The target is an HTH marR-type domain-containing protein from Hyphomicrobiales.

Target sequence: MPAKTSKRRITTSAESPPPLNLGWLGGTIGFNLRIAQEASVRTYLRSVADTGTLQWRFAILALINENPGLTQAALGKAIKRDTSSLTPALDDLCNRGLVTRIRPEHDRRSYELRLTARGKTTMEQLKAKVQAHEEELDRLITKDQRTRLIQTLRQIAAGISPEE

Starting binder sequence: MYEELKELYEALKNGMSFDEFKKEFRDFVKENLDDDKYDDFMEEFDYLLAIEPDDTAKEAVYYIIFFLSYVEEFYGGDYSEGKEELKKLL

The predicted pose of the binder on its target:
């Protein structure tokens, strides 16, 4: 034991439990994805707490921002959400003045989603907070690991087609 | 709204277990949101409430700030003063 120095205190969590032996569970992709996702959602919440913007609502704003004129059907496919959940979310975003539905005068067959000026400002503020969160994650892994991780996650998601 | 949530935070600081805090917070959210908004809000929070954080008091502050901000966005109101007071506890 190192020599005791009185009054030294470590300001880490005093409630950390000892590590458990995960056994075969610790080697499964599913368990590790769930643990990582739950940690990511918690960190997202902390990063954007004063905005009240749920992670999937941020995804909606981000996709509309990058794809002006995106239809609701295309959005739903991209975020894996059916109409029963997506329509109320879009109605709420429209009512909050962040998103508008536009039917172009020259093409009356479809509605296009666009961010309003307030929506663009909100999206940029959220993006900055999310980027700070991503920088914290970047300190945990190398850039090569990050690239391979994203590619691997996309491969898994594409290979497991969700049922509707 | 803010006063009740501040009292819940103080109860946590004064010995309420984090499990009881989570139950009371969930009940408060349910009492103050329409059913569809409660389901929407809890879609993410159910996962968070299943995990023990390193610092329960600070996590509770984030939950409360997020909820107050969610209420502002969907129901209106202005909790900025209360949220700034809560941020001082982080």
């Amino acid at each position: 034991m190192p020599a005791k120095t009185s009054k030294r205190r470590i300001t880490t969590s005093a409630e950390s439990p000892p590590p458990l032996n995960l056994g075969w569970l610790g080697g499964t992709i599913g368990f590790n994805l769930r643990i990582a996702q739950e940690a990511s959602v918690r960190t997202y919440l902390r990063s954007v707490a004063d905005t009240g913007t749920l992670q999937w609502r941020f995804a909606i704003l981000a996709l509309i921002n990058e794809n002006p004129g995106l239809t609701q059907a295309a959005l739903g496919k991209a975020i894996k959400r059916d109409t029963s959940s997506l329509t109320p979310a879009l109605d709420d975003l429209c009512n909050r003045g962040l998103v508008t539905r536009i039917r172009p005068e020259h093409d009356r067959r479809s509605y296009e989603l666009r961010l309003t000026a307030r929506g663009k400002t909100t999206m940029e503020q959220l993006k900055a907070k999310v980027q700070a969160h991503e920088e914290e994650l970047d300190r945990l892994i190398t850039k090569d690991q990050r690239t391979r991780l994203i590619q691997t996650l996309r491969q898994i998601a594409a290979g497991i087609s969700p049922e509707e | 709204m803010y006063e009740e949530l501040k009292e819940l935070y103080e109860a946590l600081k004064n010995g309420m277990s984090f499990d009881e805090f989570k139950k009371e917070f969930r009940d408060f959210v349910k009492e103050n949101l329409d059913d569809d908004k409660y389901d929407d809000f809890m879609e993410e929070f159910d996962y968070l409430l299943a995990i023990e954080p390193d610092d329960t008091a600070k996590e509770a502050v984030y939950y409360i700030i997020f909820f107050l901000s969610y209420v502002e966005e969907f129901y209106g109101g202005d909790y900025s003063e209360g949220k700034e007071e809560l941020k001082k506890l982080l």

Everything said below about structure, contacts or outcomes is a model's prediction; none of it has been measured in an experiment.

## Round 1: F66W

Q: Would F66W be a step backward for this binder, compared with the starting design?

A: Yes, binding is predicted to worsen by a large margin, so the starting design remains the running best. F66 sits on the binder's helix 4, where its ring packs against the target's L45, A49, G52, T53 and L54. With W66 the model no longer settles on a confident pose, so there are no new contacts to compare. A likely reason is size: tryptophan is bulkier than phenylalanine, and a spot enclosed by five target residues may have no room for it.

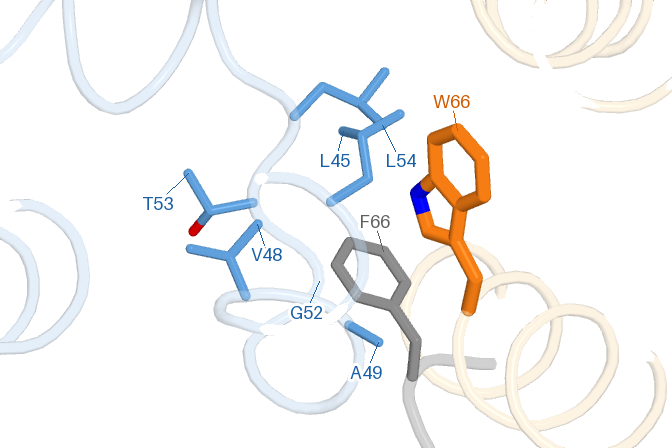
Close-up of F66W, with the old side chain in gray, the new one in orange and the target's residues, including L45, A49, G52 and L54, in blue. Here and below, any dashes link polar atoms that lie close in one sampled model; the text counts only contacts that most of the models share.

## Round 2: E73N

Q: Had the binder carried E73N, would it have held onto the target more firmly?

A: Yes, more firmly, by the model's estimate, and E73N joins the running best. Residue 73 lies further along helix 4. As glutamate it packs on the target's R96 and forms a salt bridge with it. As asparagine it gives up that charge pair but still lies against R96, and its side chain now hydrogen-bonds to the backbone of the target's T51 and G52. The new polar contacts probably more than repay the lost salt bridge.

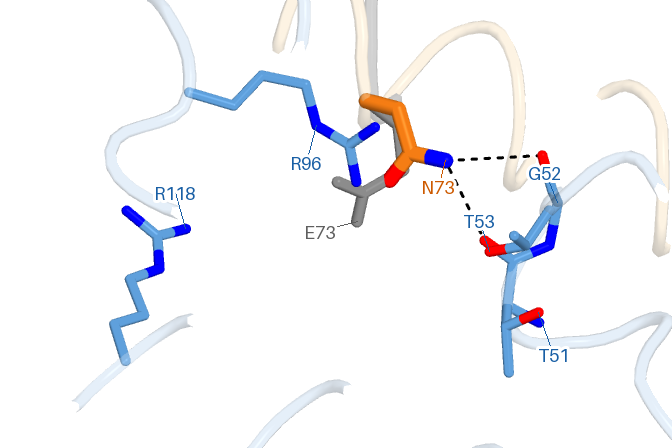
Close-up of E73N beside the target's T51, G52 and R96.

## Round 3: F74N

Q: How's binding affected by F74N, one position along from the last substitution?

A: Negatively, according to the prediction, and the running best stays as it was. F74, on helix 4, packs on the target's D92 and R96. N74 is left with only a marginal contact to D92. Two contacts elsewhere disappear as well: the binder's K37 loses its salt bridge with D92, and S69 loses its hydrogen bond to the backbone of A49. Asparagine is smaller than phenylalanine and has no aromatic ring, so it probably covers too little of this surface.

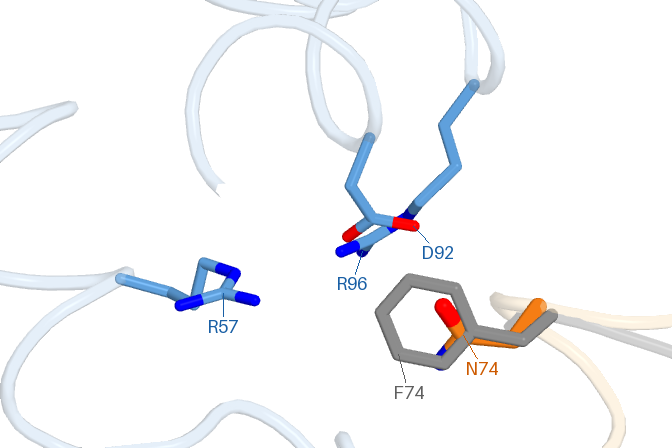
Close-up of F74N beside the target's R57, D92 and R96.

## Round 4: L48V and I51E

Q: Would L48V and I51E, made together, be a step backward for this binder?

A: No, a step forward, as the model sees it, and both substitutions are carried into the running best. L48 is on helix 3, packed on the target's V41, R42 and L45; V48 keeps R42 and L45 but loses V41. I51, in the loop after that helix, packs on E38 and R42; E51 instead forms a salt bridge with R42. The binder's F74 also picks up packing on R57. Placing a negative charge near an arginine is a plausible source of the gain, but the pair was tried only together, so neither can be credited alone.

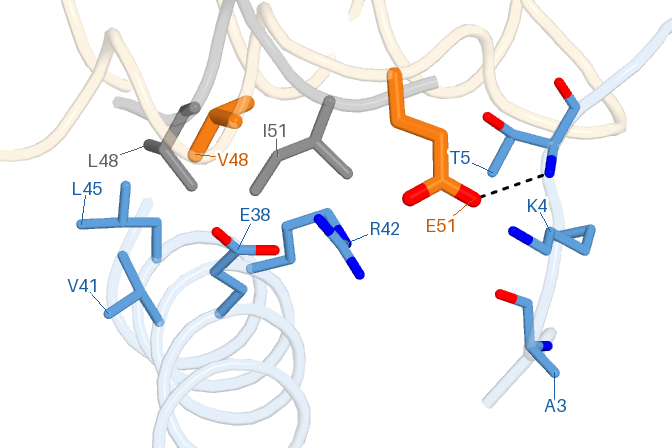
Close-up of I51E and L48V beside the target's E38, V41, R42 and L45.

## Round 5: E44I and I65Y

Q: Had the binder carried E44I and I65Y, would it have held onto the target more firmly?

A: No, far less firmly, the prediction says, and both are dropped. E44, on helix 3, packs on the target's L54 and Q55 and hydrogen-bonds to the backbone of Q55 and W56. I65, on helix 4, packs on A49 and D50. With both changed, the model finds no pose it trusts. Isoleucine's side chain cannot form hydrogen bonds, so E44I must give up those made by the glutamate. That may explain part of the fall, though this round cannot separate it from the effect of the larger Y65.

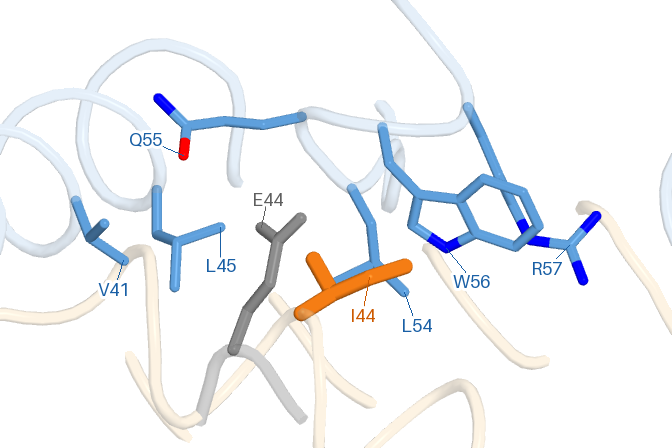
Close-up of E44I, laid onto the earlier design's pose, beside the target's L54, Q55 and W56.

## Round 6: D36F

Q: How's binding affected by D36F?

A: It isn't, really: the predicted result is about level, and the running best keeps D36. This aspartate, on helix 3, has no steady contact with the target. F36 does find one, packing on S85 and P88, while the binder's D40 gains packing on L54 and V48 gains packing on V41. The contacts look better on paper, yet they don't explain why the overall prediction fails to move.

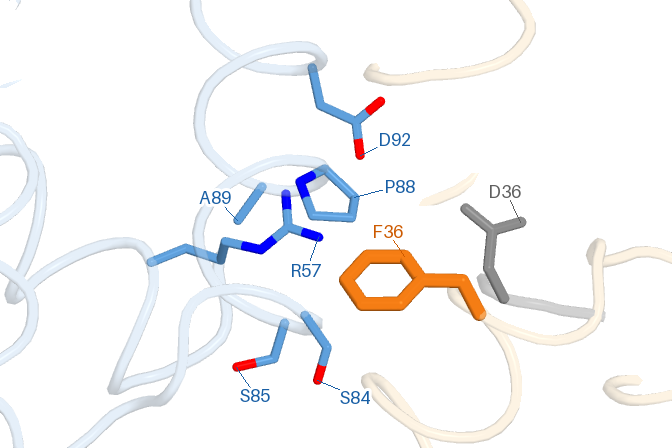
Close-up of D36F beside the target's S85 and P88.

## Round 7: D36F, K37H and Y47L

Q: Would D36F, K37H and Y47L together be a step backward for this binder?

A: No, a step forward in the model's ranking, and all three enter the running best. All sit on helix 3. F36 again packs on the target's S85 and P88. K37 has a salt bridge with D92, which H37 replaces with a hydrogen bond. Y47 packs on Q37, E38 and V41, while the smaller L47 keeps only Q37. Since D36F alone came out level, the gain seems to need K37H, Y47L or the combination. The contacts don't say which, as both of those positions trade away some of what they had.

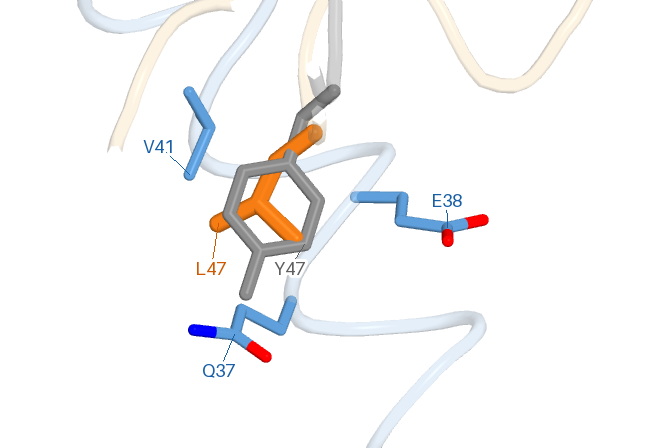
Close-up of Y47L beside the target's Q37, E38 and V41.

## Round 8: P53W and S69R

Q: Had the binder carried P53W and S69R, would it have held onto the target more firmly?

A: No, less firmly, the model expects, and neither is kept. P53, in a loop, has no steady contact, and W53 manages only a faint one with the target's R42. S69, on helix 4, packs on D50 and T51 and hydrogen-bonds to the backbone of D50. R69 packs on D50, T51 and G52 but loses that hydrogen bond. Elsewhere contacts are both won and lost; among the losses is the salt bridge between the binder's K87 and D50. Arginine's bulk may suit this close contact less well than a small serine, but the two substitutions were not tested apart.

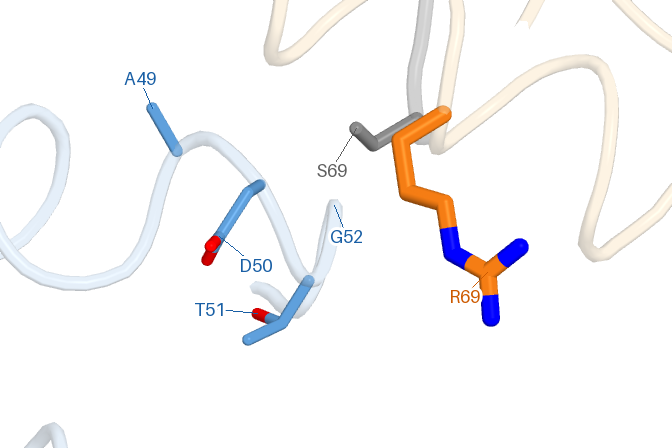
Close-up of S69R beside the target's D50, T51 and G52.

## Round 9: I65K

Q: How's binding affected by I65K?

A: Negatively, and by a large margin in the prediction, so I65 stays. On helix 4, I65 packs on the target's A49 and D50. With K65 the confident pose is gone. D50 might seem to invite a positive charge, but this position works by packing, and a long, charged lysine is probably a poor stand-in for a compact, greasy isoleucine beside A49.

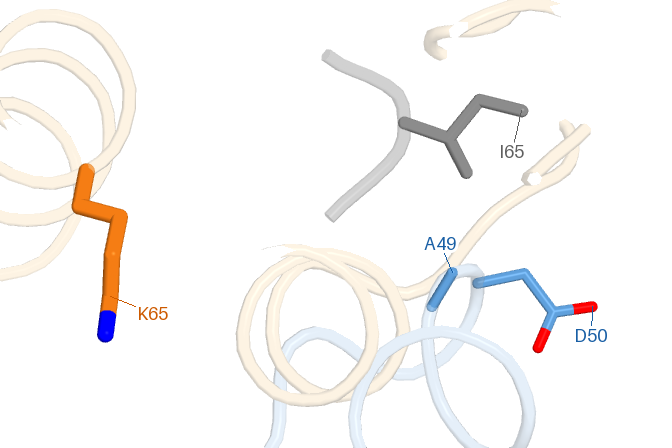
Close-up of I65K, laid onto the earlier design's pose, beside the target's A49 and D50.

## Round 10: D54I, T56E and F74E

Q: Would D54I, T56E and F74E together be a step backward for this binder?

A: Yes, binding is predicted to worsen, and the running best is unchanged. Positions 54, in a loop, and 56, at helix 4, have no steady target contact before or after. F74 packs on the target's R57, D92 and R96. E74 gains a salt bridge with R57, but it loses the packing on R96 and brings its negative charge close to D92, which is negative too. That repulsion, with the loss of the ring, may outweigh the new salt bridge, and also the one the binder's E59 gains with R42.

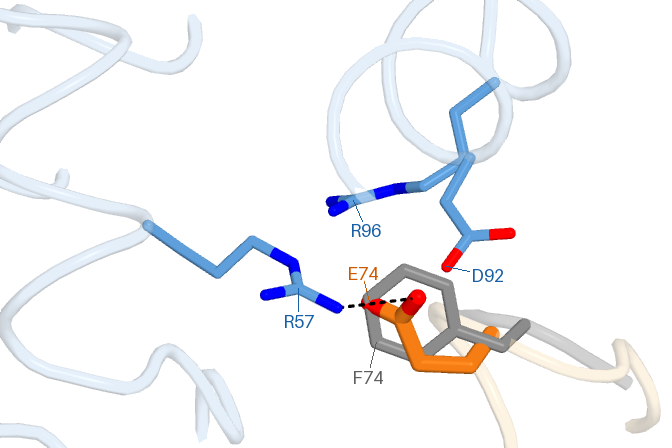
Close-up of F74E beside the target's R57, D92 and R96.

## Round 11: F66L

Q: Had the binder carried F66L, would it have held onto the target more firmly?

A: No, far less firmly, by the model's reckoning, and F66 stays. In the running best, F66 packs on the target's L45, V48, A49, G52, T53 and L54. L66 keeps L45, A49 and G52 but loses the other three. Elsewhere, E51 gains a hydrogen bond from its backbone to R42 and E59 a salt bridge with R42, while L47 lets go of Q37. Leucine is greasy but smaller and not aromatic, so it probably leaves part of this site unfilled.

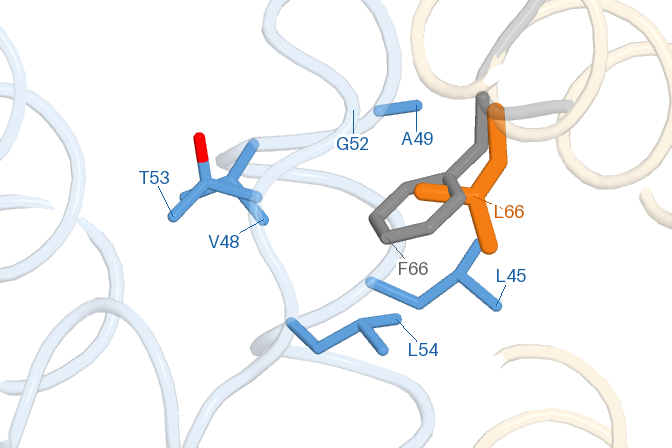
Close-up of F66L beside the target's L45, V48, A49, G52, T53 and L54.

## Round 12: F45L, A50R and Y62L

Q: How's binding affected by F45L, A50R and Y62L together?

A: Negatively, with a large predicted drop, and all three are set aside. F45, on helix 3, packs on the target's L45; A50, also on helix 3, has only slight contact with E38; Y62, on helix 4, packs on R46. The changed binder has no confident pose. Two aromatic rings are lost at once, which may weaken the packing, but A50R changes too, so the blame can't be assigned.

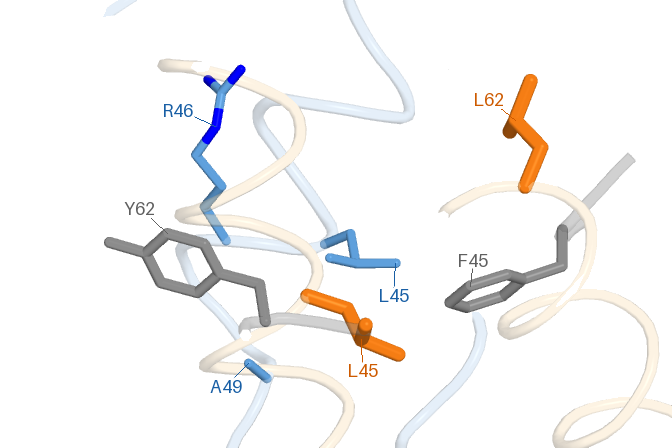
Close-up of Y62L and F45L, laid onto the earlier design's pose, beside the target's L45 and R46.

## Round 13: N14Q and E44I

Q: Would N14Q and E44I together be a step backward for this binder?

A: Yes, binding is predicted to worsen greatly, and neither is kept. N14, on helix 1, has no steady target contact. E44 packs on the target's V41, L54 and Q55, and hydrogen-bonds to the backbone of Q55. Again no confident pose survives. E44I has now appeared in two different pairs, both with large losses, which makes the missing hydrogen bond a stronger suspect, though still not an isolated one.

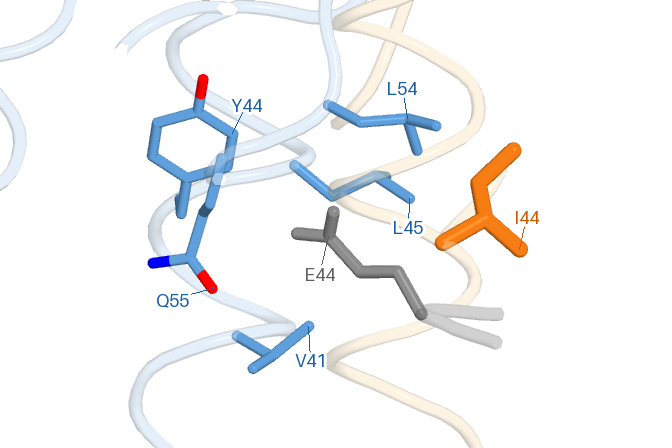
Close-up of E44I, laid onto the earlier design's pose, beside the target's V41, L54 and Q55.

## Round 14: E43N

Q: Had the binder carried E43N, would it have held onto the target more firmly?

A: No, far less firmly, the model predicts, and E43 stays. This helix 3 glutamate forms a salt bridge with the target's R81. N43 yields no confident pose. Asparagine is shorter and carries no charge, so it can't replace that salt bridge, which is the likeliest reason for the fall.

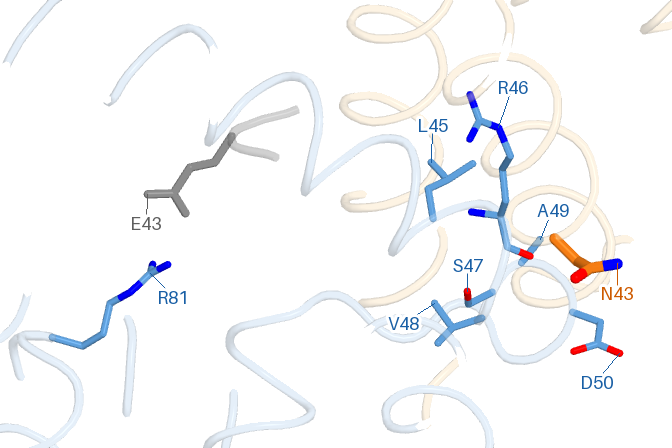
Close-up of E43N, laid onto the earlier design's pose, beside the target's R81.

## Round 15: F36D, E59V and I65W

Q: How's binding affected by F36D, E59V and I65W together?

A: Negatively, and by a large predicted margin, so the running best stands. On helix 3, D36 loses F36's packing on the target's S85 and P88. On helix 4, V59 loses E59's salt bridge with R46, as an uncharged side chain must. W65 still packs on A49 and D50, as I65 does, but K87's salt bridge with D50 disappears. Several contacts go at once, and no single substitution can be held responsible.

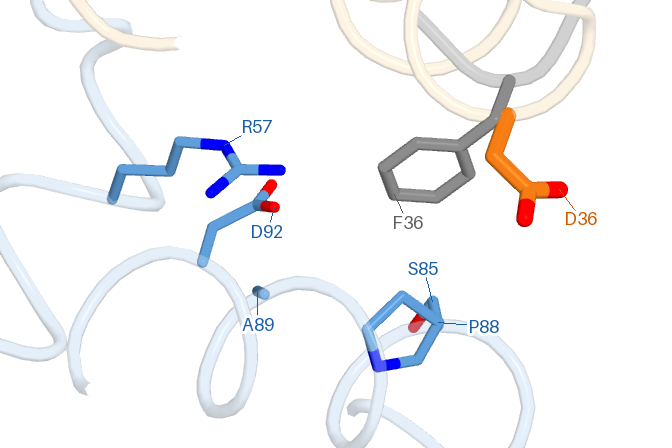
Close-up of F36D beside the target's S85 and P88.

## The overall best

The overall best is the design from round 7, which carries D36F, K37H, Y47L, L48V, I51E and E73N. It is predicted to bind far better than the starting design.

Final binder sequence: MYEELKELYEALKNGMSFDEFKKEFRDFVKENLDDFHYDDFMEEFDLVLAEEPDDTAKEAVYYIIFFLSYVENFYGGDYSEGKEELKKLL

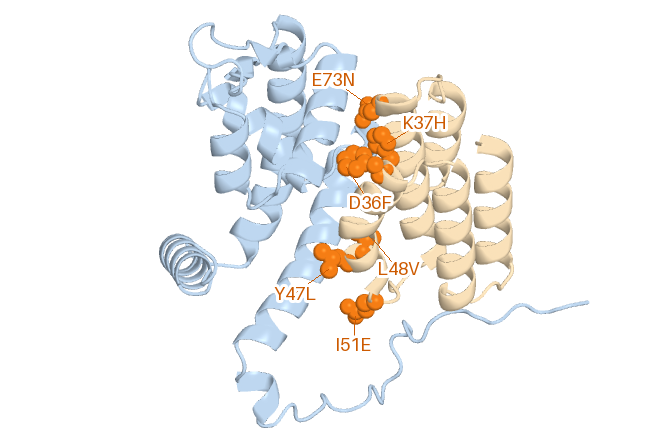
The whole final complex, with the target in pale blue, the binder in pale orange and the side chains that differ from the start as orange spheres.

## What this target wants from a binder

Q: Which positions carry the interface, and what does each need?

A: The predictions favor a phenylalanine at 66, set among the target's L45, V48, A49, G52, T53 and L54; both a larger and a smaller replacement fall far behind. They also favor phenylalanine at 74, against R57, D92 and R96, where a small polar residue does worse alone and a glutamate does worse in company. At 65, isoleucine suits A49 and D50: lysine alone fails badly, and the tyrosine and tryptophan variants fail alongside other changes.

Q: Where does polarity or charge help?

A: Glutamate at 43, facing R81, looks important by itself. Glutamate at 44, bonded to the backbone of Q55, looks important too, though it was only replaced in pairs. Asparagine at 73 is favored over glutamate, reaching the backbone near T51 while resting on R96. Glutamate at 51, paired with R42, arrives in a favorable round shared with L48V.

Q: And what is best avoided?

A: Resizing F66, putting a charge at 65, bringing a negative charge close to D92, and giving up the partners of E43 or E44. Nor should a new contact be taken as a gain in itself: F36 finds S85 and P88, yet alone it leaves the prediction where it was.